# Designing a minibinder for a phage tail assembly chaperone

The target was a phage tail assembly chaperone from Pelagibacterium sp., or possibly one domain of it.

Target sequence: MTWTPDPSIIITAEQKAGAQQEHAWATLRAERDRLFEETRWLVERHTEELLLGRATTLSASEYADLLAYRQDLRDLPENTIDAAEVVWPEKPEV

Starting binder, 90 residues: SMTLEEKIAQVKAIAEAFRDRFKDDEAVQRVARDLLELIKDYESLSLREFRRQLAEIAQQAKDAKDEVLDALREFIQDLIDAVAEEEASS

This is the structural model for those sequences.
């Protein structure tokens, strides 16, 4: 005995391609947000060290690289044409 | 606790790093250049005038959507506070 699917649940090739695109963009934004949040504590530590008058753990150049990476992440959705071919910025060694 | 001279050196290093790293950010370039020029000759200024000019530069660094520019503004503000403390104790 076989069950025949309701025609209303049959997904066209065009609808499947659209859903795949939406998923790819959602995945890109989720990973971007994860990487952005992963580096937040480094920014917070640097700011706290400055405000407390302590020597900072990151050099000026390392901090600039960290902020550049975070800016690249923030701009990534706007600078990507095809979510399936996204080029991730390289995470700095800090 | 850092001395005023140590804080000036810290801000100079950050401004140089940001100028070198963010060449396409016109606001960062302008603020970093103005800041470095002011720091170059700060000893010829009274502490009050130095603080006043730092505040003018910090005002130019206000942009809530530019994390880099905002970071530079925070360093400038910390330096302003250090100058004000030195001013109050002299």
């Amino acid at each position: 005995m076989t069950w025949t699917p309701d025609p209303s649940i049959i997904i066209t090739a065009e609808q499947k391609a659209g859903a795949q695109q939406e998923h790819a963009w959602a995945t890109l934004r989720a990973e971007r947000d994860r990487l952005f949040e992963e580096t937040r504590w480094l920014v917070e530590r640097h700011t706290e060290e400055l405000l407390l008058g302590r020597a900072t753990t990151l050099s000026a150049s390392e901090y600039a690289d960290l902020l550049a990476y975070r800016q690249d992440l923030r701009d990534l959705p706007e600078n990507t044409i095809d979510a399936a071919e996204v080029v991730w910025p390289e995470k700095p060694e800090v | 606790s850092m001395t005023l001279e140590e804080k000036i050196a810290q801000v100079k290093a950050i401004a140089e790093a940001f100028r070198d790293r963010f060449k396409d950010d016109e606001a960062v370039q302008r603020v970093a250049r103005d800041l470095l020029e002011l720091i170059k000759d700060y000893e010829s200024l009274s502490l009050r005038e130095f603080r006043r000019q730092l505040a003018e530069i910090a005002q130019q660094a206000k942009d809530a959507k530019d994390e880099v520019l905002d970071a530079l503004r925070e360093f400038i503000q910390d330096l302003i506070d250090a100058v004000a403390e030195e001013e109050a104790s002299s």

The target's site was mostly helical, with exposed hydrophobic side chains at Leu50, Leu51, Tyr63 and Leu67, a loop from Gly53 to Thr56, and charges at Asp65, Arg70 and Arg74. The binder faced it mainly with helices 1 and 4.

All structures and binding effects here came from computation, not measurement. Each round mutated the working design, the best binder so far, and was compared with it.

## Round 1

What p.Met2Leu, p.Ile14Val and p.Asp78Ala did, basically, was boost predicted binding, and all three were kept. In the binder's opening loop, Leu2 traded methionine's contact with target Gly53 for Arg54 and Ala55, while binder Lys7 picked up Gly53. Val14 still met target Ala60. Ala78 removed a charge beside target Leu50, plausibly suiting that nonpolar surface, although no mutation was isolated.

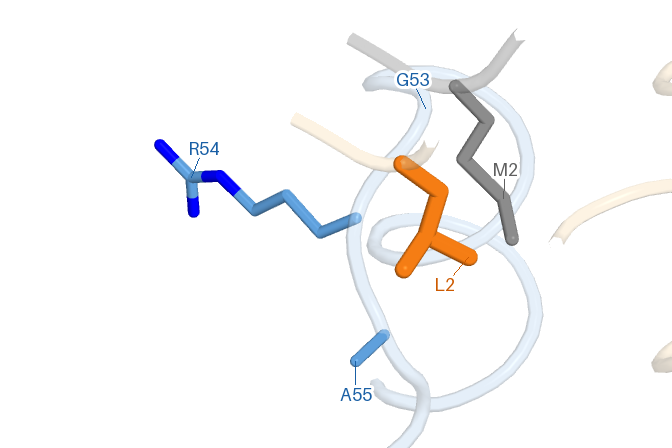
Close-up of p.Met2Leu with target Gly53, Arg54 and Ala55, showing the old side chain in gray, the new in orange and target residues in blue. Only one of the repeated predictions is pictured each time, with dashes for its possible hydrogen bonds; only those that persist from model to model count as bonds in the text.

## Round 2

Probably, p.Ala17Tyr with p.Glu67Tyr left the binder binding far less tightly, as modelled. No reliable complex emerged. Binder Ala17 had rested against target Ala60, and Glu67 had formed salt bridges with target Arg70 and Arg74. Tyrosine could have crowded the first position and could not supply the second's charge.

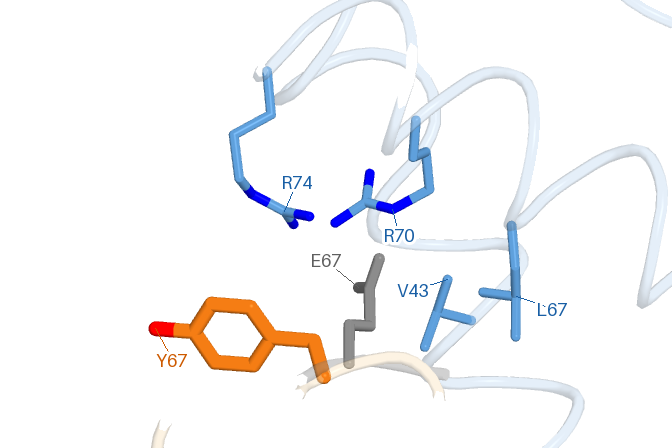
The p.Glu67Tyr variant laid onto the earlier pose, with target Val43, Leu67, Arg70 and Arg74.

## Round 3

The set p.Glu6Gln and p.Glu74Tyr outperformed the working design in prediction and replaced it. Binder position 6 had no lasting contact before or after. On helix 4, Tyr74 exchanged glutamate's hydrogen bond to target Thr47 for packing against it. A ring may have suited this spot better than a charge, even though binder Leu2 lost target Ala55.

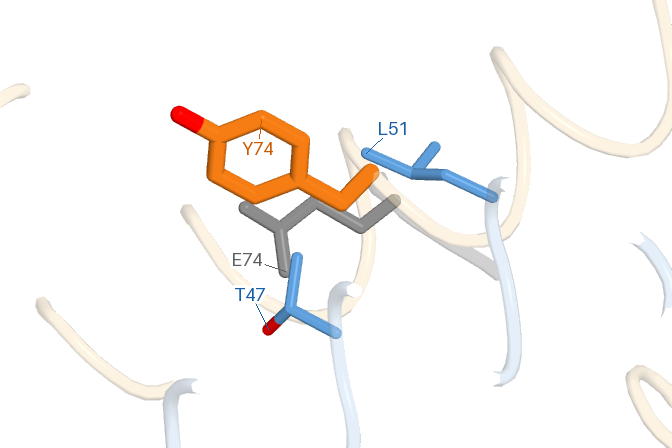
Close-up of p.Glu74Tyr with target Thr47 and Leu51.

## Round 4

What p.Asp25Phe and p.Val68Met did was sharply reduce predicted binding. The binder could no longer be placed with confidence. Its loop residue Asp25 had made no consistent contact and Val68 had only grazed target Leu67, so lost contacts did not explain the result.

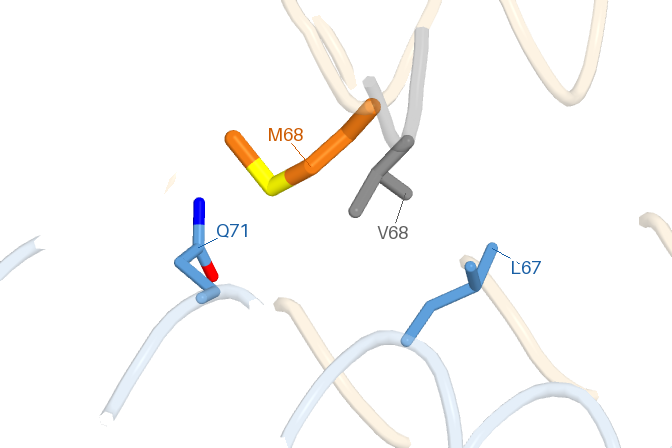
The p.Val68Met variant laid onto the earlier pose, with target Leu67 and Gln71.

## Round 5

By prediction, p.Tyr74Phe and p.Ala78Lys probably left the binder holding less tightly. Binder Phe74 kept target Thr47 and added Leu50 and Leu51, while position 78 shifted from Leu50 to Leu51. Wider contact thus guaranteed nothing. The lysine's charge among leucines, or the missing tyrosine hydroxyl, may have been the cost.

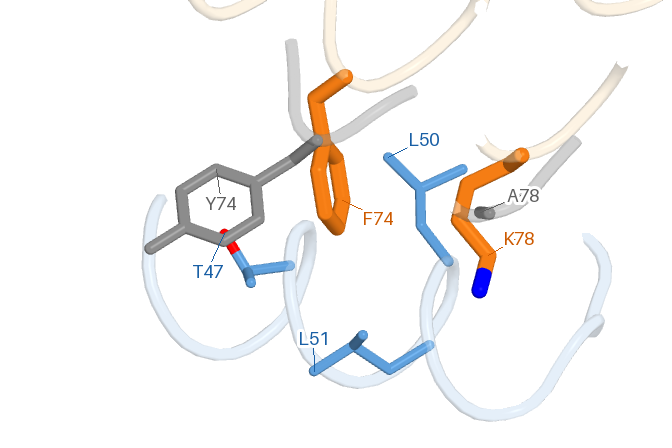
Close-up of p.Tyr74Phe and p.Ala78Lys with target Thr47, Leu50 and Leu51.

## Round 6

The pair p.Phe22Tyr and p.Ala78Leu fell far below the working design in prediction. No dependable binding arrangement was found. Phe22, in the binder loop after helix 1, had covered target Ala64, Leu67 and Ala68, a nonpolar patch that might resist a hydroxyl. Alternatively, Leu78 may have been too bulky beside target Leu50.

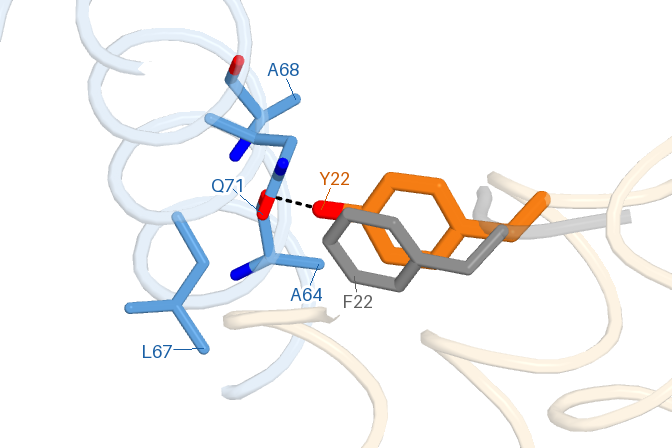
Close-up of p.Phe22Tyr with target Ala64, Leu67, Ala68 and Gln71.

## Round 7

Basically, p.Ser1Thr and p.Phe22Leu reduced predicted binding severely. The complex again became uncertain. Binder Ser1 had hydrogen-bonded to the backbone of target Gly53, and threonine retained a hydroxyl. Suspicion therefore fell more on Leu22, whose shape may have fitted the patch around target Leu67 poorly.

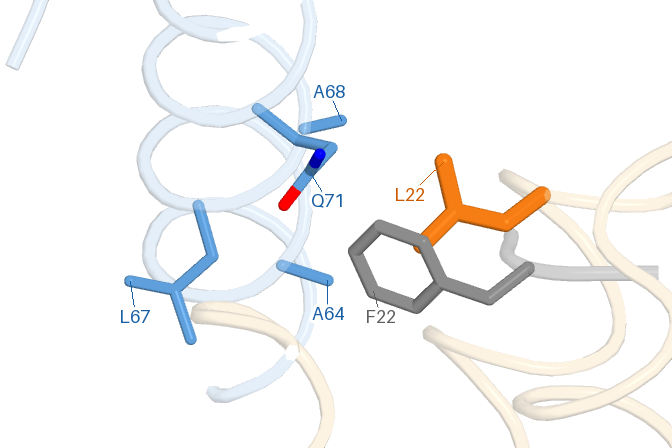
Close-up of p.Phe22Leu with target Ala64, Leu67, Ala68 and Gln71.

## Round 8

Probably, p.Lys7Gln and p.Phe75Ala left the binder binding more tightly, according to the prediction, and both were carried forward. Binder Phe75 had lain against target His46, Leu50 and Tyr63, whereas alanine merely brushed Leu50. Binder Gln7 swapped lysine's packing on target Gly53 for a hydrogen bond to the Leu50 backbone.

Elsewhere on the binder, Gln10 gained a bond to the backbone of target Thr56, Leu2 regained Ala55, and Val14 moved from Ala60 to Tyr63. Removing the ring may have let helix 1 settle better, though the two mutations shared the credit.

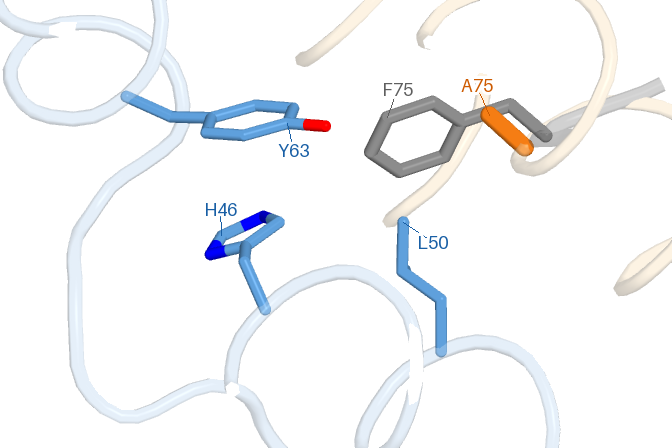
Close-up of p.Phe75Ala with target His46, Leu50 and Tyr63.

## Round 9

The set p.Ala75Glu and p.Gln77Lys roughly matched the working design in prediction and was not adopted. Binder Glu75 hydrogen-bonded to target His46 and packed against Leu50, while Lys77 kept the contact with Leu51. Binder Gln7 and Gln10 lost their bonds to the backbone of target Leu50 and Arg54, perhaps cancelling the gains.

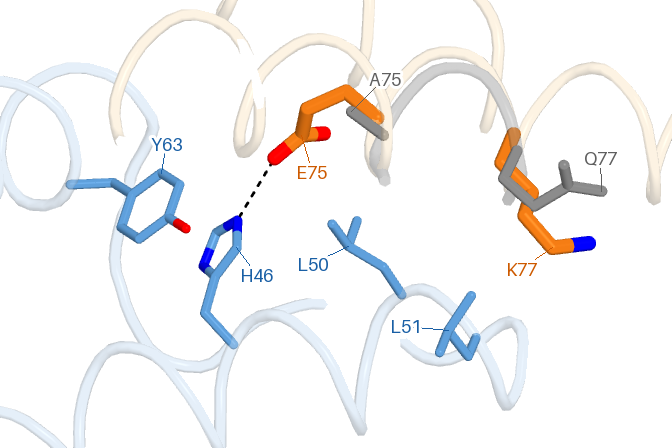
Close-up of p.Ala75Glu and p.Gln77Lys with target His46, Leu50, Leu51 and Tyr63.

## Round 10

What p.Glu67Asn and p.Ala75Arg did was greatly reduce predicted binding. Neutral binder Asn67 touched target Arg74 but lost both salt bridges and the packing on Leu67. Binder Arg75 leaned on target Leu50, and the same backbone bonds vanished as in round 9. That loss had been tolerated there, implicating the missing acid or the added positive charge.

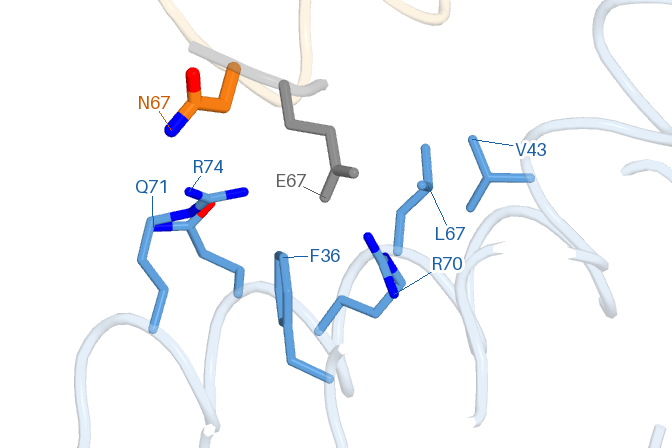
Close-up of p.Glu67Asn with target Leu67, Arg70 and Arg74 among its neighbours.

## Round 11

As modelled, p.Ser1Gln, p.Val14Ile and p.Phe22Ile probably left the binder binding about as tightly, so none was kept. Binder Gln1 rested on target Gly53, and Ile14 reached His46, Leu50 and Ala60 instead of Tyr63. Binder Ile22 only skimmed target Ala64 and Ala68, and Gln7 lost its backbone bond. The ring at binder position 22 was therefore replaceable here, possibly with compensation from Ile14.

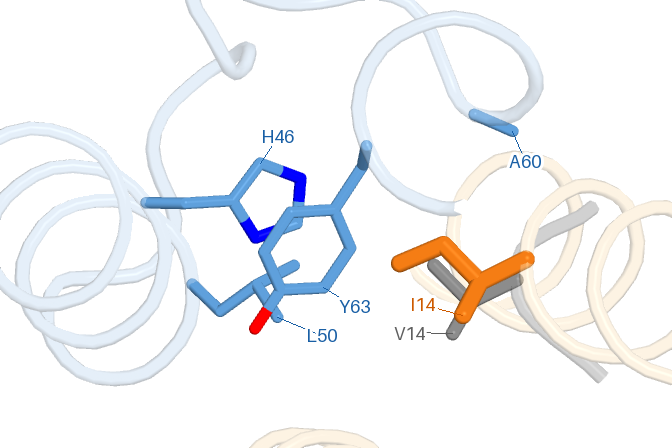
Close-up of p.Val14Ile with target His46, Leu50, Ala60 and Tyr63.

## Round 12

The trio p.Phe18Tyr, p.Phe22Val and p.Glu67Gln badly underperformed the working design in prediction. No trustworthy complex resulted. All three binder positions had touched target Leu67, and Phe18 had also met Tyr63 and Ala64. An added hydroxyl, a smaller side chain and a lost charge could each have contributed.

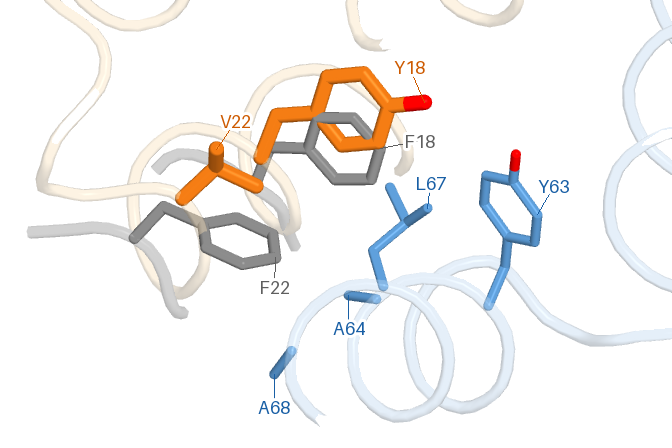
Close-up of p.Phe18Tyr and p.Phe22Val with target Tyr63, Ala64, Leu67 and Ala68.

## Round 13

What p.Ala17Lys and p.Ala78Ile did, basically, was cut predicted binding heavily. Binder Lys17 extended from target Ala60 to Ser61, and Ile78 kept alanine's partners, target Leu50 and Leu51. However, binder Leu2, Gln7 and Gln10 each lost a contact in or near the target loop. The larger side chains may have propped the helices away.

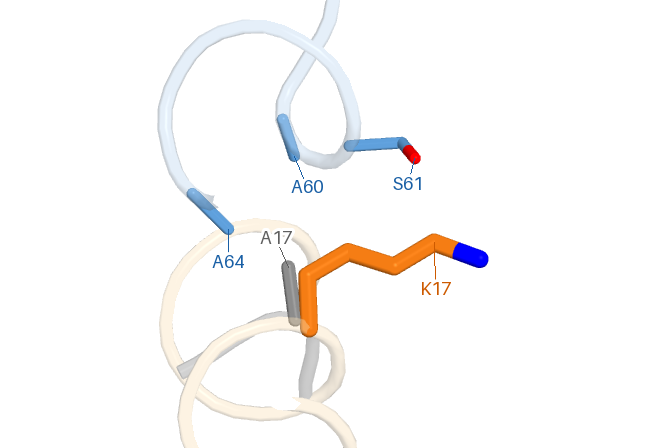
Close-up of p.Ala17Lys with target Ala60, Ser61 and Ala64.

## Round 14

Probably, p.Phe18Ile, p.Asp70Arg and p.Asp81Asn left the binder's predicted grip about the same, and the working design stayed. Binder Ile18 kept target Leu67 but gave up Tyr63 and Ala64. Binder Asn81 formed a hydrogen bond to the backbone of target Leu51, perhaps offsetting that loss. Binder position 70 remained without a steady partner.

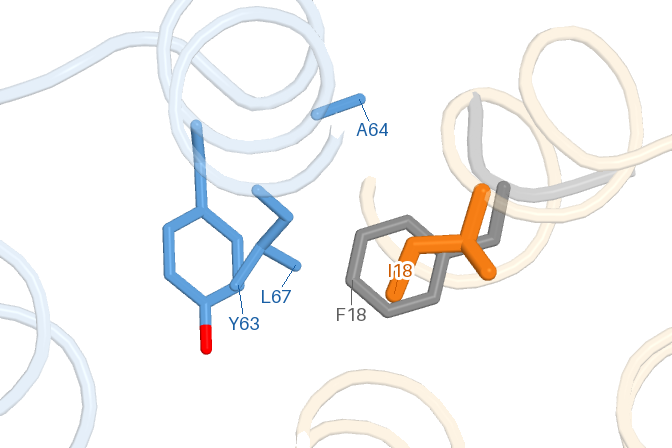
Close-up of p.Phe18Ile with target Tyr63, Ala64 and Leu67.

## Round 15

The set p.Val14Ile, p.Arg48Glu and p.Gln77Leu was about level with the working design in prediction and was set aside. Binder Ile14 again met target His46, Leu50 and Ala60, and Gln7 again lost its bond. Binder Leu77 left target Leu51, while position 48, on helix 3, made no stable contact. Binder Glu67 lost only its bridge to target Arg74, suggesting that the one to Arg70 could suffice.

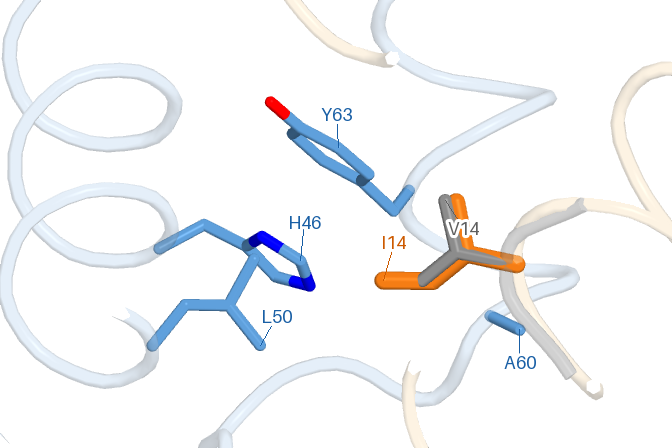
Close-up of p.Val14Ile with target His46, Leu50, Ala60 and Tyr63.

## Round 16

Basically, p.Ala13Leu and p.Asp81Ser left predicted binding as it was, and neither was retained. Binder Leu13, like alanine, hardly reached target Ala60. Binder Ser81 dropped a faint contact with target Leu51, which Gln77 also lost. These positions seemed peripheral.

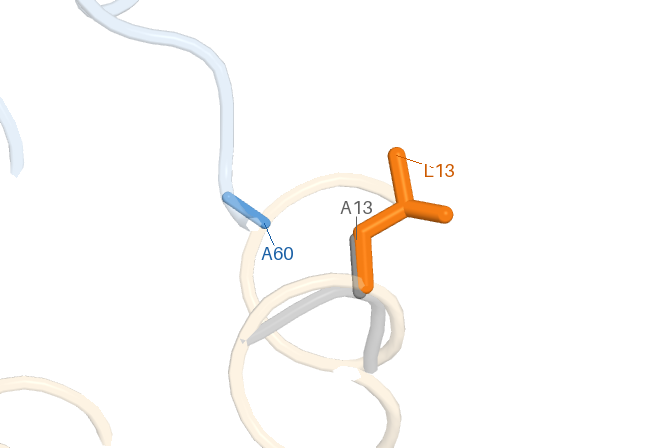
Close-up of p.Ala13Leu with target Ala60.

## Round 17

In the prediction, p.Leu2Ile and p.Ala71Asp probably left the binder binding far less tightly. Binder Ile2 kept its backbone bond to target Gly53 but lost Ala55. On helix 4, Asp71 met target Leu67 where alanine had met Tyr63. Binder Val14 also lost Tyr63, and Gln7 and Gln10 each lost a backbone bond. A carboxylate in this hydrophobic region seemed the likelier disturbance.

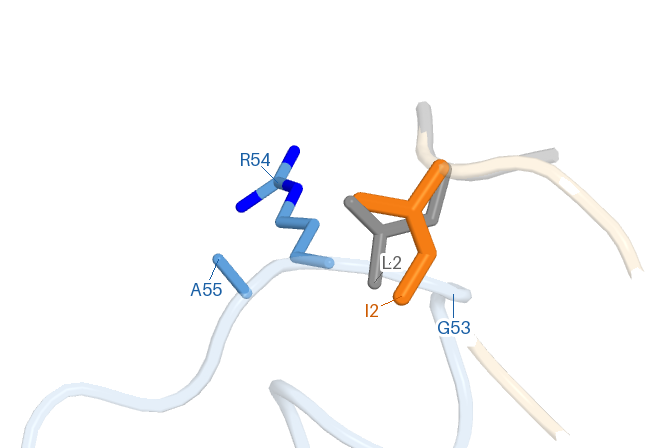
Close-up of p.Leu2Ile with target Gly53, Arg54 and Ala55.

## Round 18

The pair p.Leu2Met and p.Arg21Glu trailed the working design by a wide predicted margin. The modelled placement became unreliable. Methionine had occupied binder position 2 at the start, making the charge reversal the stronger suspect. Binder Arg21 had lain across target Ala64 and Ala68 and paired with Asp65, which glutamate would be expected to repel.

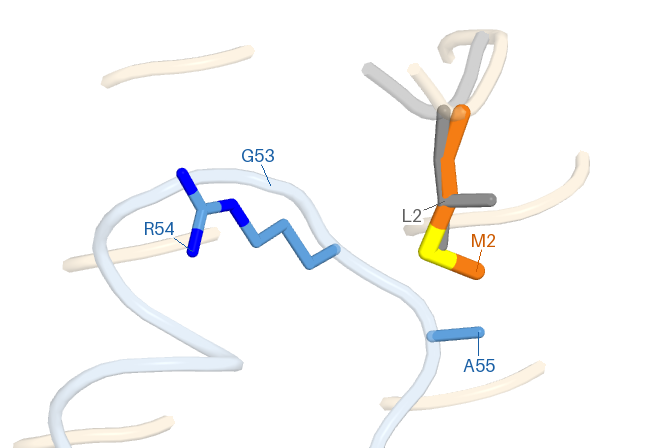
The p.Leu2Met variant laid onto the earlier pose, with target Gly53, Arg54 and Ala55.

## Round 19

What p.Glu67Arg and p.Ala75Gln did was reduce predicted binding. Binder Arg67 lost the salt bridges and put a positive charge beside target Arg74. Binder Gln75 bonded to target His46 and packed against Leu50, while Gln7 lost its bond. Glu75 had done much the same without penalty, so the charge reversal looked the more probable cause.

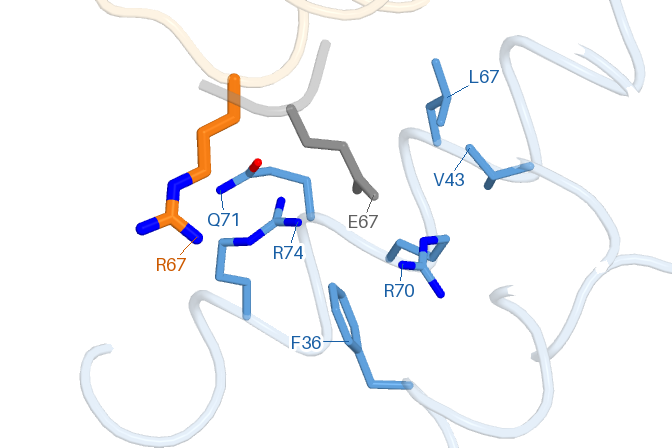
Close-up of p.Glu67Arg with target Leu67, Arg70 and Arg74 among its neighbours.

## The final design

The best binder overall came from round 8 and combined the mutations of rounds 1, 3 and 8. It was predicted to bind far better than the start, with a confidently modelled interface.

Final sequence: SLTLEQQIAQVKAVAEAFRDRFKDDEAVQRVARDLLELIKDYESLSLREFRRQLAEIAQQAKDAKDEVLDALRYAIQALIDAVAEEEASS

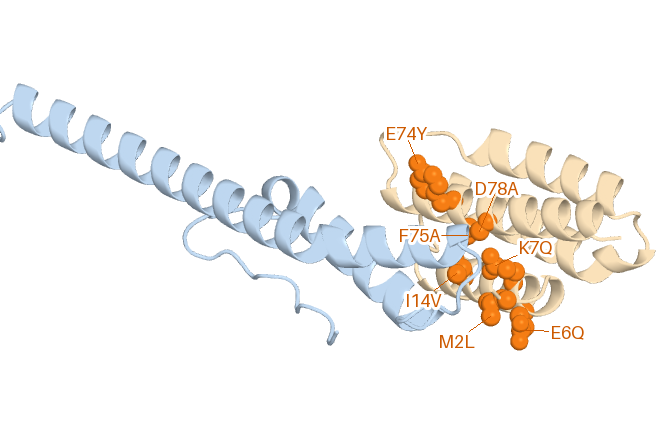
The whole final complex, with the target in pale blue, the binder in pale orange and side chains differing from the start as orange spheres.

## What this target wanted from a binder

Because mutations always came in groups, these preferences were inferences. The predictions favored hydrophobic cover over target Tyr63, Ala64, Leu67 and Ala68, supplied by binder Val14, Phe18, Phe22 and Ala71. Isoleucine was tolerated at binder positions 14, 18 and 22, whereas tyrosine, leucine and valine at 22 appeared only in much poorer designs.

They also favored complementary charges beside that patch: binder Arg21 against target Asp65, and binder Glu67 against target Arg70 and Arg74. In and around the target loop, they favored binder Leu2 for packing and Gln7 and Gln10 for hydrogen bonds to the backbone.

Along helix 4, the preferred binder residues were Tyr74 against target Thr47 and alanine at 75 and 78 beside Leu50, although glutamate at 75 was tolerated. On helix 1, alanine was preferred opposite target Ala60. The predictions argued against enlarging binder positions 17 or 78, placing an acid at 71, and removing the matching charge at 21 or 67.